Student: A phenylalanine sits on a strand of the bacterial antitoxin HicB, in a site dotted with glutamates. What does an antibody Fv need to bind there?

The target sequence: MKSSAKLNLTAVYEPAPEGGFTCAFEEFPEVFSEGETVEEAEANLLDALRLVLDYHRDEARKRKPAPGSVRHRIELAPA

The starting design: VH: QVQLVQSGAEVKKPGASVKVSCKASGYTYRNEKMHWVRQAPGQGLEWMGYIKLYTGNTKYHQNFKDRVTMTRDTSISTAYMELSRLRSDDTAVYYCARDDPFLHPPLIIHYWGQGTTVTVSS VL: DIVMSQSPSSLSASVGDRVTITCKSSQSIYISLISKNGLAWYQQKPGKSPKLLIYWASSLYSGVPDRFSGSGSGTDFTLTISSLQPEDFATYYCQQHYDGYTFGQGTKLEIK

Co-folded model of the target and the binder:
């Protein structure tokens, strides 16, 4: 049975002192970016999320899991 | 591994222009900036500005904005800094530098080129 | 543009000493959206490109010895080296990245 879990993240956009917008996920502020428009800032923020997740995935693959560990890749759908 | 390789040393006369190149290798991302920073002999680091490599948008420090032009050619992964109306106090090492989104949010300069020496003398 | 002022401009010290370098910004460099100060510290040795030591005022970059620490908030920031080693003699720069990317004038740390 295939089912999808829907997840929501909230992006906050603030006018930047240098012009344009800074942005972050309020639930996950370690991922943040900026852009000249809200649309650009959002595209950059989503790209930053993928880069941060890729980094964490690569770092996790360097660690030795406990014997008997099970790994599943879980696909998540946008809400 | 990110690497930044700059063009070779230049000798110019006052009033001329210089164009320094910086070839990037390694990974890229949408909001990546290439910064230019110079250092006169025995002096500190001086931020000149950046270009966003994806969009071409620039931000210049006010001390340089009327003399500097930053460009890029995405087909060869190369950024350029051109400084015009050179004077003797423009003699410096010019660095390209860029931020790293993986370990540090994209507001922190981390990777530096080897530097390009520009000498301005009559 | 934001001006960054470092103190002292130069400093002589011995191996084993505790060293403190300060940096002041002309305005607050606190980034409210992420609750971080936009302040980094760099080390530069003669003939070499700068190296990142500390980001967000107090976060130690990977591989940097824990004798280095950063503190401060708003406009006043400090880099501390708790016990100097021979390889620590260099010039140190603070840099704001709140509005532009301006550097302090540098602090040259020399062996006594």
């Amino acid at each position: 049975m295939k089912s999808s879990a829907k997840l929501n993240l909230t992006a906050v956009y603030e006018p930047a002192p240098e012009g344009g917008f800074t942005c972050a996920f309020e639930e996950f502020p370690e991922v943040f970016s900026e852009g000249e428009t809200v649309e650009e800032a959002e595209a950059n923020l989503l790209d930053a999320l993928r880069l941060v997740l890729d980094y964490h995935r690569d770092e996790a693959r360097k660690r030795k899991p406990a014997p008997g560990s099970v790994r599943h890749r879980i696909e998540l759908a946008p809400a | 591994q990110v690497q930044l390789v700059q063009s070779g040393a230049e000798v110019k006369k006052p009033g001329a222009s210089v164009k320094v190149s910086c070839k990037a290798s390694g990974y890229t991302y949408r909001n990546e900036k290439m910064h230019w920073v110079r250092q006169a002999p025995g002096q500190g680091l001086e931020w000149m500005g950046y270009i966003k490599l994806y969009t071409g948008n620039t931000k210049y420090h006010q001390n340089f904005k009327d003399r500097v032009t930053m460009t890029r050619d995405t087909s060869i992964s190369t950024a350029y800094m051109e400084l015009s109306r050179l004077r003797s106090d423009d003699t410096a090492v010019y660095y390209c530098a860029r931020d790293d989104p993986f370990l540090h949010p994209p507001l922190i300069i981390h990777y530096w080129g080897q530097g390009t020496t520009v000498t301005v003398s009559s | 543009d934001i001006v960054m002022s470092q103190s002292p401009s130069s400093l002589s010290a011995s191996v084993g000493d505790r060293v403190t370098i300060t940096c002041k910004s002309s305005q607050s460099i606190y980034i409210s959206l992420i609750s971080k100060n936009g302040l980094a510290w760099y080390q530069q040795k003669p003939g070499k490109s700068p190296k990142l030591l500390i980001y967000w005022a107090s976060s130690l970059y990977s591989g940097v010895p824990d004798r280095f620490s950063g503190s401060g908030s708003g406009t006043d920031f400090t880099l501390t080296i708790s016990s100097l080693q021979p390889e620590d003699f260099a010039t140190y720069y603070c840099q704001q990245h709140y509005d532009g990317y301006t550097f302090g004038q540098g602090t040259k740390l020399e062996i006594k």

Tutor: Every structure and binding effect we discuss is computed, not measured. Numbering runs sequentially along each chain; antibody residues are marked heavy or light, and the rest are HicB's. Each step is compared with the incumbent, the best design so far, and only improvements carry forward.

Student: Take histidine in place of heavy Tyr29, aspartate in place of heavy Arg30, asparagine in place of light Leu33 and methionine in place of light Ile34. Improvement or regression?

Tutor: A predicted regression. The original heavy pair rests on HicB's helix, and the light pair on its strands. The variant cannot be placed reliably, so no single mutation takes the blame.

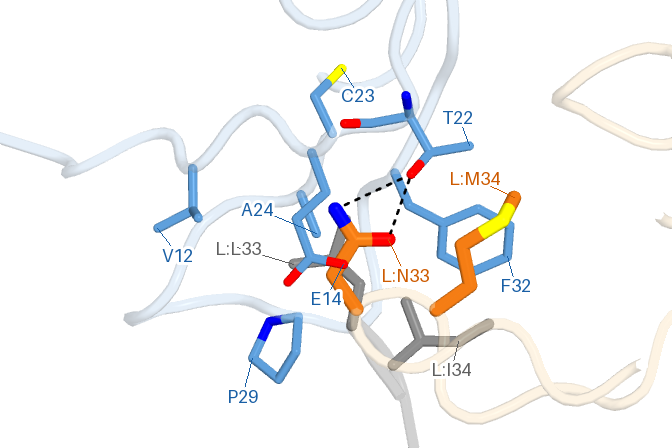
Asparagine in place of light Leu33 and methionine in place of light Ile34 near Val12 and Phe32, with old side chains gray, new ones orange and HicB residues blue. Only one of the repeated predictions is pictured each time, with dashes for its possible hydrogen bonds; the text counts only contacts that most of the models share.

Student: With asparagine in place of light Ser59, is binding tightened or loosened?

Tutor: Neither, by prediction. Both side chains lack lasting contact with HicB.

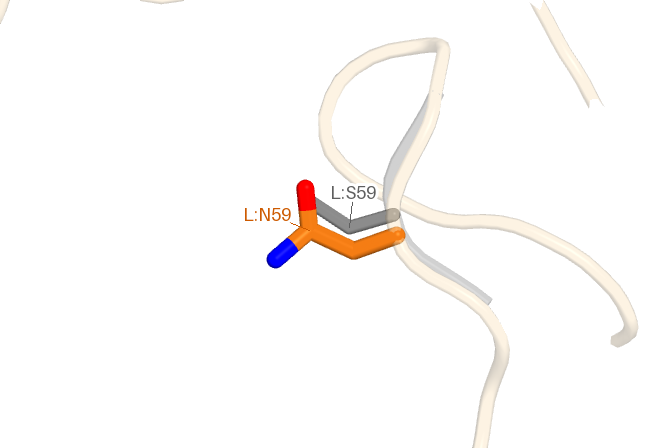
Asparagine in place of light Ser59, with no HicB residue nearby.

Student: Does arginine in place of light Leu33 disrupt association?

Tutor: Yes, modelled association suffers. Leucine nestles among Val12, Glu14, Thr22, Cys23 and Ala24, while arginine yields no trustworthy complex. A long, charged side chain probably suits this partly nonpolar patch poorly.

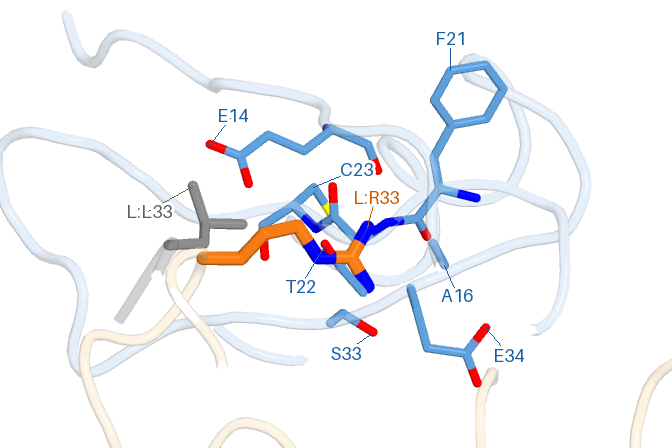
Arginine in place of light Leu33, overlaid on the earlier pose near Glu14, Thr22 and Cys23.

Student: With asparagine in place of heavy Tyr29, serine in place of heavy Asn31 and tyrosine in place of light Ser32, does the antibody hold on differently?

Tutor: Yes, its predicted hold weakens. Heavy Tyr29 leans on Leu51, and heavy Asn31 hydrogen-bonds to Ser33, Glu34 and Asn44. Shorter replacements may not reach, though their arrangement is uncertain.

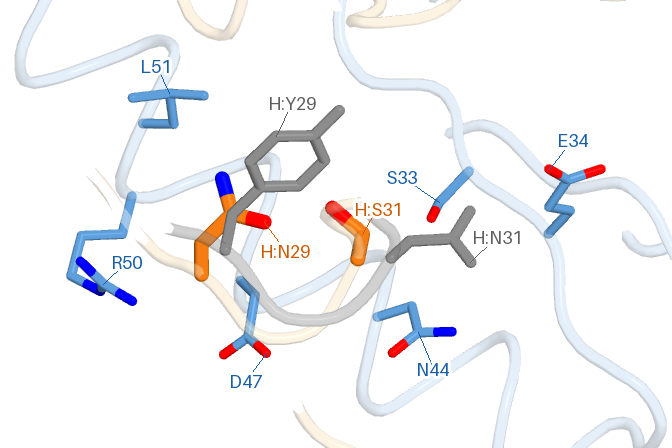
Serine in place of heavy Asn31 and asparagine in place of heavy Tyr29, near Glu34, Asn44 and Leu51.

Student: True or false: affinity rises with phenylalanine in place of heavy Asn31, leucine in place of both heavy Pro101 and heavy Pro106, and tryptophan in place of light Tyr98.

Tutor: False; predicted affinity falls, and no dependable pose emerges. Phenylalanine cannot make asparagine's hydrogen bonds, and removing two prolines may loosen their loop, but these effects cannot be separated.

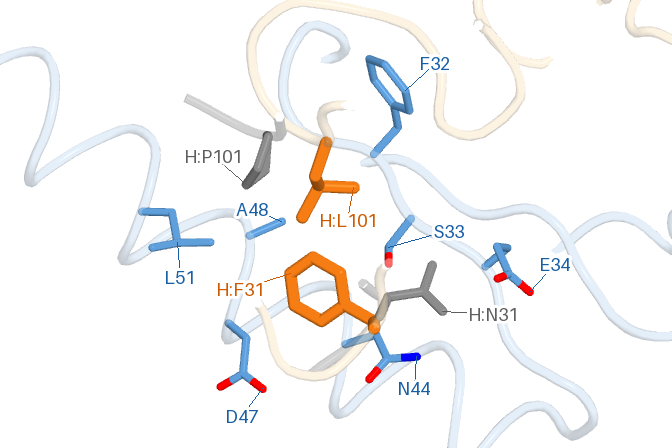
Phenylalanine in place of heavy Asn31 and leucine in place of heavy Pro101, near Glu34, Asn44 and Leu51.

Student: Do arginine in place of heavy Asn57 and phenylalanine in place of heavy Leu107 favour or disfavour binding?

Tutor: They favour predicted binding, and both are kept. Where asparagine grazes Glu36, arginine lies against it and forms a salt bridge with Glu40. Phenylalanine extends leucine's contact with Phe32 along the strand to Ser33 and Glu34. Either could explain the gain.

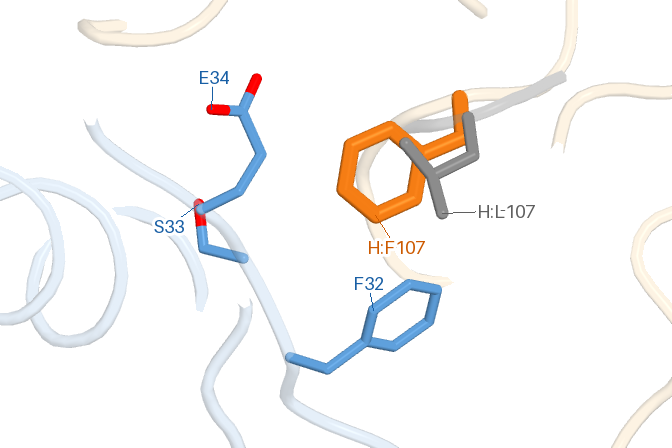
Phenylalanine in place of heavy Leu107, beside Phe32, Ser33 and Glu34.

Student: Take asparagine in place of heavy Asp99, isoleucine in place of heavy Phe102, glutamate in place of heavy Pro106 and tyrosine in place of light Ile31. Improvement or regression?

Tutor: A computed improvement, so all four join the incumbent. Glutamate trades proline's contact with Phe32 for a hydrogen bond to Ser33, which may help. Isoleucine still meets Tyr55, the new tyrosine brushes Thr22, and heavy 99 stays out of steady contact.

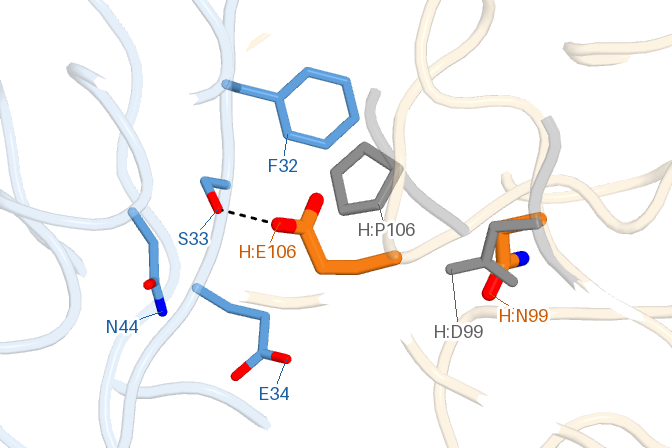
Glutamate in place of heavy Pro106 and asparagine in place of heavy Asp99, with Phe32, Ser33 and Glu34.

Student: With arginine in place of heavy Tyr29, asparagine in place of heavy Tyr50 and tyrosine in place of heavy Lys59, is binding tightened or loosened?

Tutor: Seemingly neither, as modelled. Arginine keeps the Leu51 contact and pairs with Asp47, but hydrogen bonds disappear, including heavy Tyr50's to Glu18. Gains and losses may cancel.

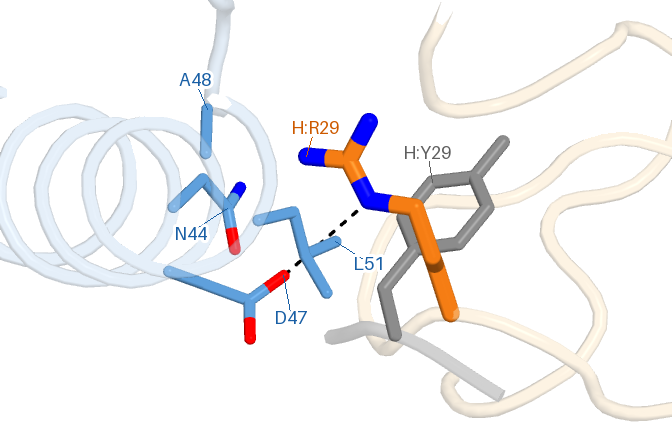
Arginine in place of heavy Tyr29, near Asp47 and Leu51.

Student: Do tyrosine in place of heavy Arg57, asparagine in place of heavy Asp100 and leucine in place of heavy Phe107 disrupt association?

Tutor: Yes, predicted association weakens. Tyrosine offers Glu36 a hydrogen bond instead of a salt bridge, and leucine reaches only Phe32, giving up Ser33 and Glu34. Heavy 100 makes no stable contact either way.

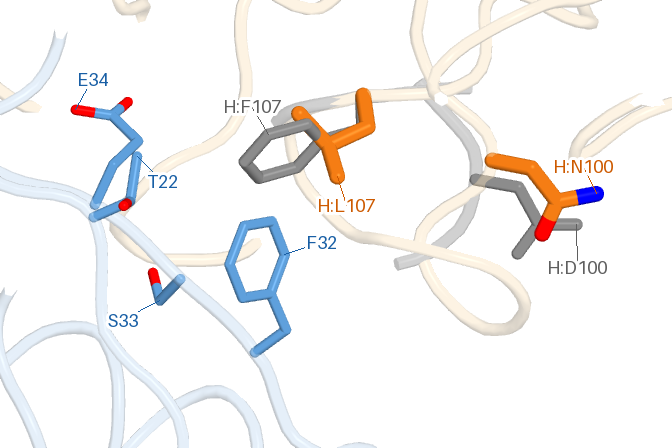
Leucine in place of heavy Phe107 and asparagine in place of heavy Asp100, with Phe32, Ser33 and Glu34.

Student: With leucine in place of light Gly100, does the antibody hold on differently?

Tutor: Yes, it is expected to hold better, and leucine stays. Glycine scarcely reaches Glu18, whereas leucine settles against this loop residue, perhaps covering its nonpolar stem. That apparently outweighs heavy Lys59's lost packing there.

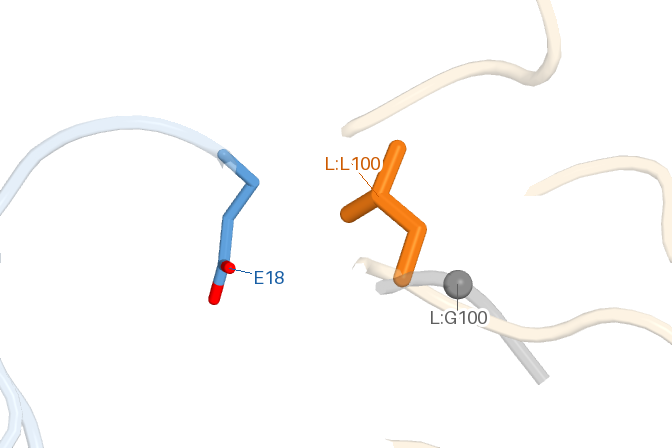
Leucine in place of light Gly100, beside Glu18.

Student: True or false: tyrosine in place of heavy Lys52 and lysine in place of heavy Arg57 boost affinity.

Tutor: False; computed affinity drops. Heavy 57 still pairs with Glu40, but heavy 52 exchanges salt bridges to Glu34 and Glu40 for a hydrogen bond to Glu34, and heavy Asn31 loses its own bond to Glu34. This acidic cluster seems to prefer a positive partner.

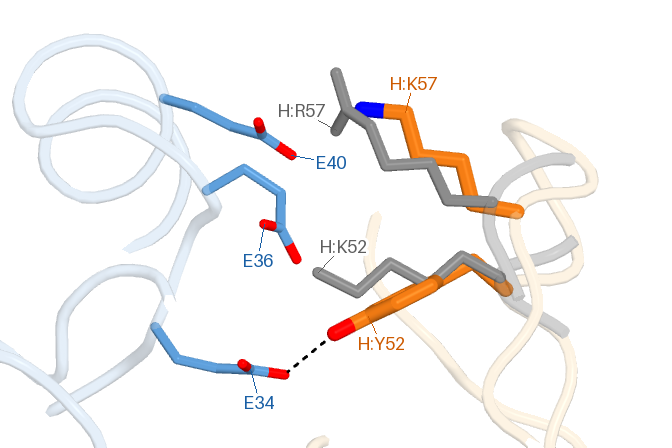
Lysine in place of heavy Arg57 and tyrosine in place of heavy Lys52, near Glu34, Glu36 and Glu40.

Student: Do threonine in place of heavy Asn31 and glutamate in place of light Leu100 favour or disfavour binding?

Tutor: They strongly disfavour predicted binding. Threonine touches Asn44 but lacks asparagine's hydrogen bonds to it and Glu34, and heavy Lys52's bridge to Glu34 breaks. The new glutamate makes a backbone hydrogen bond with Glu18, but may also repel it.

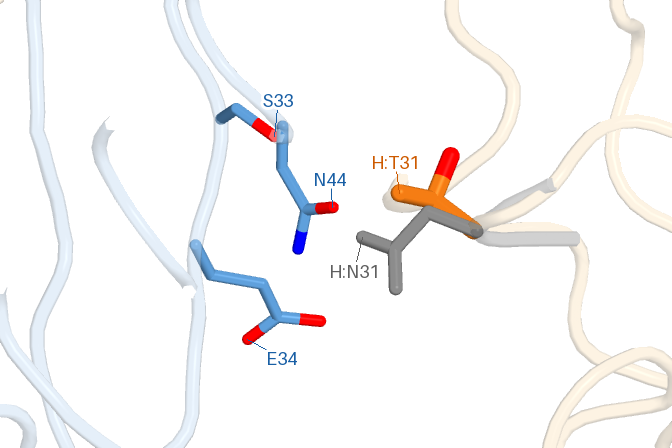
Threonine in place of heavy Asn31, near Ser33, Glu34 and Asn44.

Student: Take aspartate in place of heavy Asn31, tyrosine in place of heavy Arg57, phenylalanine in place of heavy Ile102 and glycine in place of light Leu100. Improvement or regression?

Tutor: A large predicted regression, with no reliable structure to inspect. Plausibly, aspartate faces Glu34 with a like charge instead of a hydrogen-bond donor, while glycine surrenders the packing against Glu18.

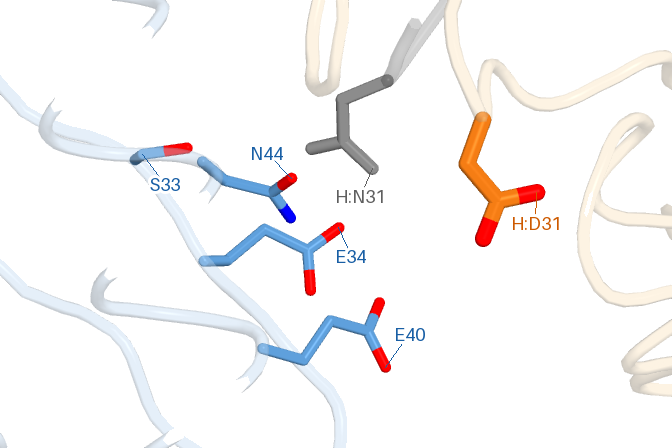
Aspartate in place of heavy Asn31, near Glu34, Glu40 and Asn44.

Student: With asparagine in place of light Ser59 in this incumbent, is binding tightened or loosened?

Tutor: Again neither, by prediction. The position remains off the interface. Elsewhere, heavy Arg57's bridge to Glu40 vanishes without evident cost.

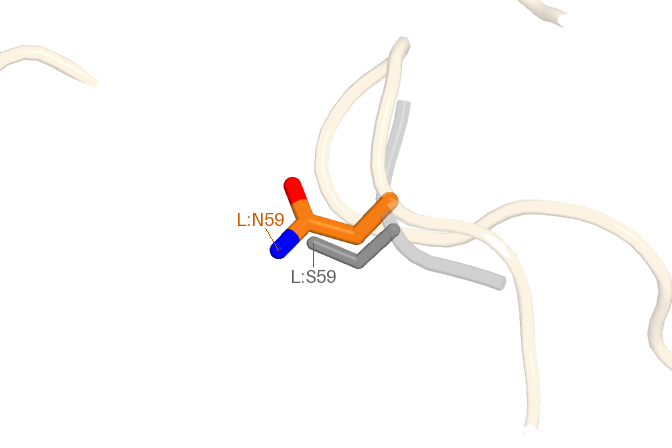
Asparagine in place of light Ser59, with no HicB residue close enough to draw.

Student: Do arginine in place of heavy Lys59 and lysine in place of light Leu33 disrupt association?

Tutor: Yes, severely, as modelled. Arginine retains the Glu36 salt bridge but loses a hydrogen bond to Glu18's backbone. Lysine gains bonds to Glu14 and Thr22 yet abandons Val12 and Ala24. Together with the earlier arginine at light 33, this suggests charge cannot replace nonpolar packing there.

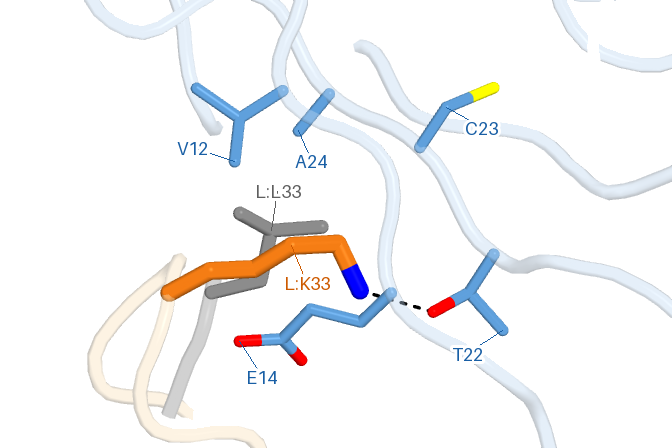
Lysine in place of light Leu33, among Val12, Glu14, Thr22 and Ala24.

Student: With asparagine in place of heavy Arg57, does the antibody hold on differently?

Tutor: Not really; the predicted hold is similar, so arginine stays. The Glu40 bridge and most contact with Glu36 go, suggesting that heavy Phe107 supplies most of the gain it earlier shared with arginine.

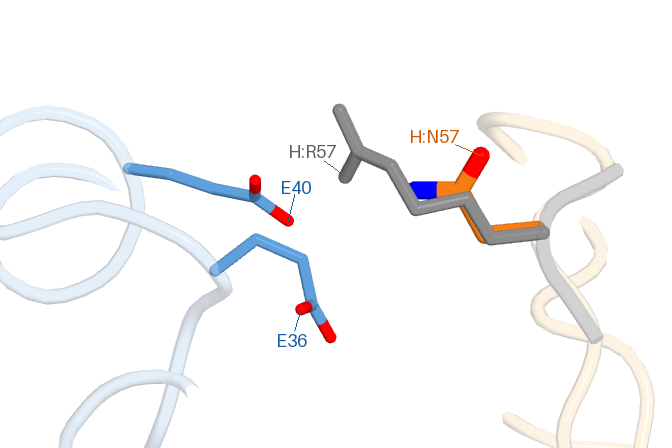
Asparagine in place of heavy Arg57, near Glu36 and Glu40.

Student: True or false: affinity rises with leucine in place of heavy Asn31, glutamine in place of heavy Glu106, histidine in place of light Tyr31 and methionine in place of light Tyr98.

Tutor: False; predicted affinity falls sharply. Glutamine keeps the Ser33 bond, but histidine makes no lasting contact and methionine only skims Pro17. Leucine lies against the helix without asparagine's hydrogen bonds, a likely contributor.

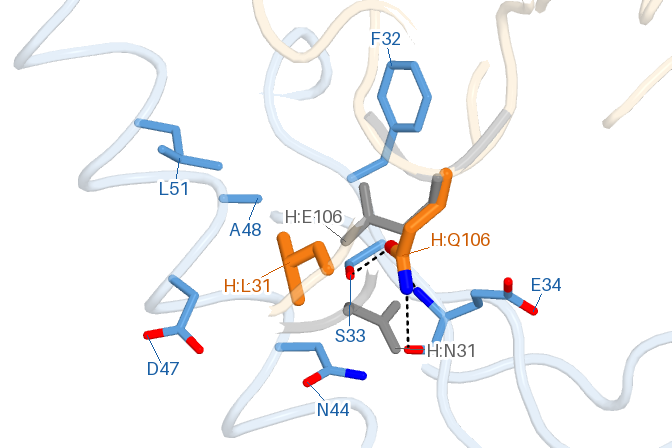
Leucine in place of heavy Asn31 and glutamine in place of heavy Glu106, near Ser33, Glu34 and Asn44.

Student: Do isoleucine in place of heavy Met34, methionine in place of heavy His104 and asparagine in place of light His97 favour or disfavour binding?

Tutor: They favour computed binding and are kept. Heavy His104 only grazes Glu30, Val31 and Phe32, and none of the replacements steadily touches HicB, so the contacts leave this gain unexplained.

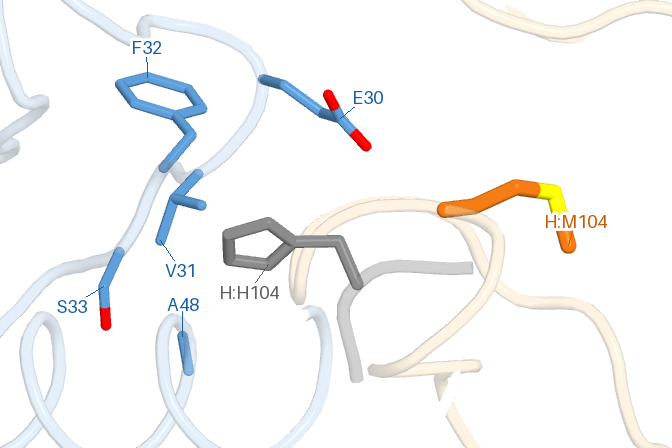
Methionine in place of heavy His104, with Glu30, Val31 and Phe32.

Student: Which design is best overall?

Tutor: This last incumbent, predicted to bind far better than the start, with moderate confidence in its interface: VH: QVQLVQSGAEVKKPGASVKVSCKASGYTYRNEKIHWVRQAPGQGLEWMGYIKLYTGRTKYHQNFKDRVTMTRDTSISTAYMELSRLRSDDTAVYYCARNDPILMPEFIIHYWGQGTTVTVSS VL: DIVMSQSPSSLSASVGDRVTITCKSSQSIYYSLISKNGLAWYQQKPGKSPKLLIYWASSLYSGVPDRFSGSGSGTDFTLTISSLQPEDFATYYCQQNYDLYTFGQGTKLEIK

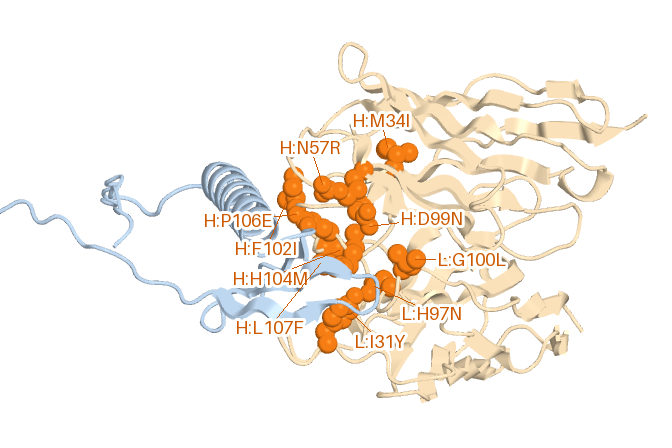
The final complex, with HicB pale blue, the antibody pale orange and changed side chains as orange spheres.

Student: So what does HicB want from a binder?

Tutor: The predictions favour nonpolar packing: leucine at light 33 against Val12 and Cys23, phenylalanine at heavy 107 along Phe32 to Glu34, and leucine at light 100 against Glu18. They also favour asparagine at heavy 31, linking Glu34 and Asn44 by hydrogen bonds, and lysine at heavy 52 facing Glu34, although these three heavy positions only ever change alongside others. Heavy 57 tolerates either arginine or asparagine. The predictions argue against positive charge at light 33, replacing heavy Asn31, and assuming that an extra salt bridge will pay for lost packing or hydrogen bonds.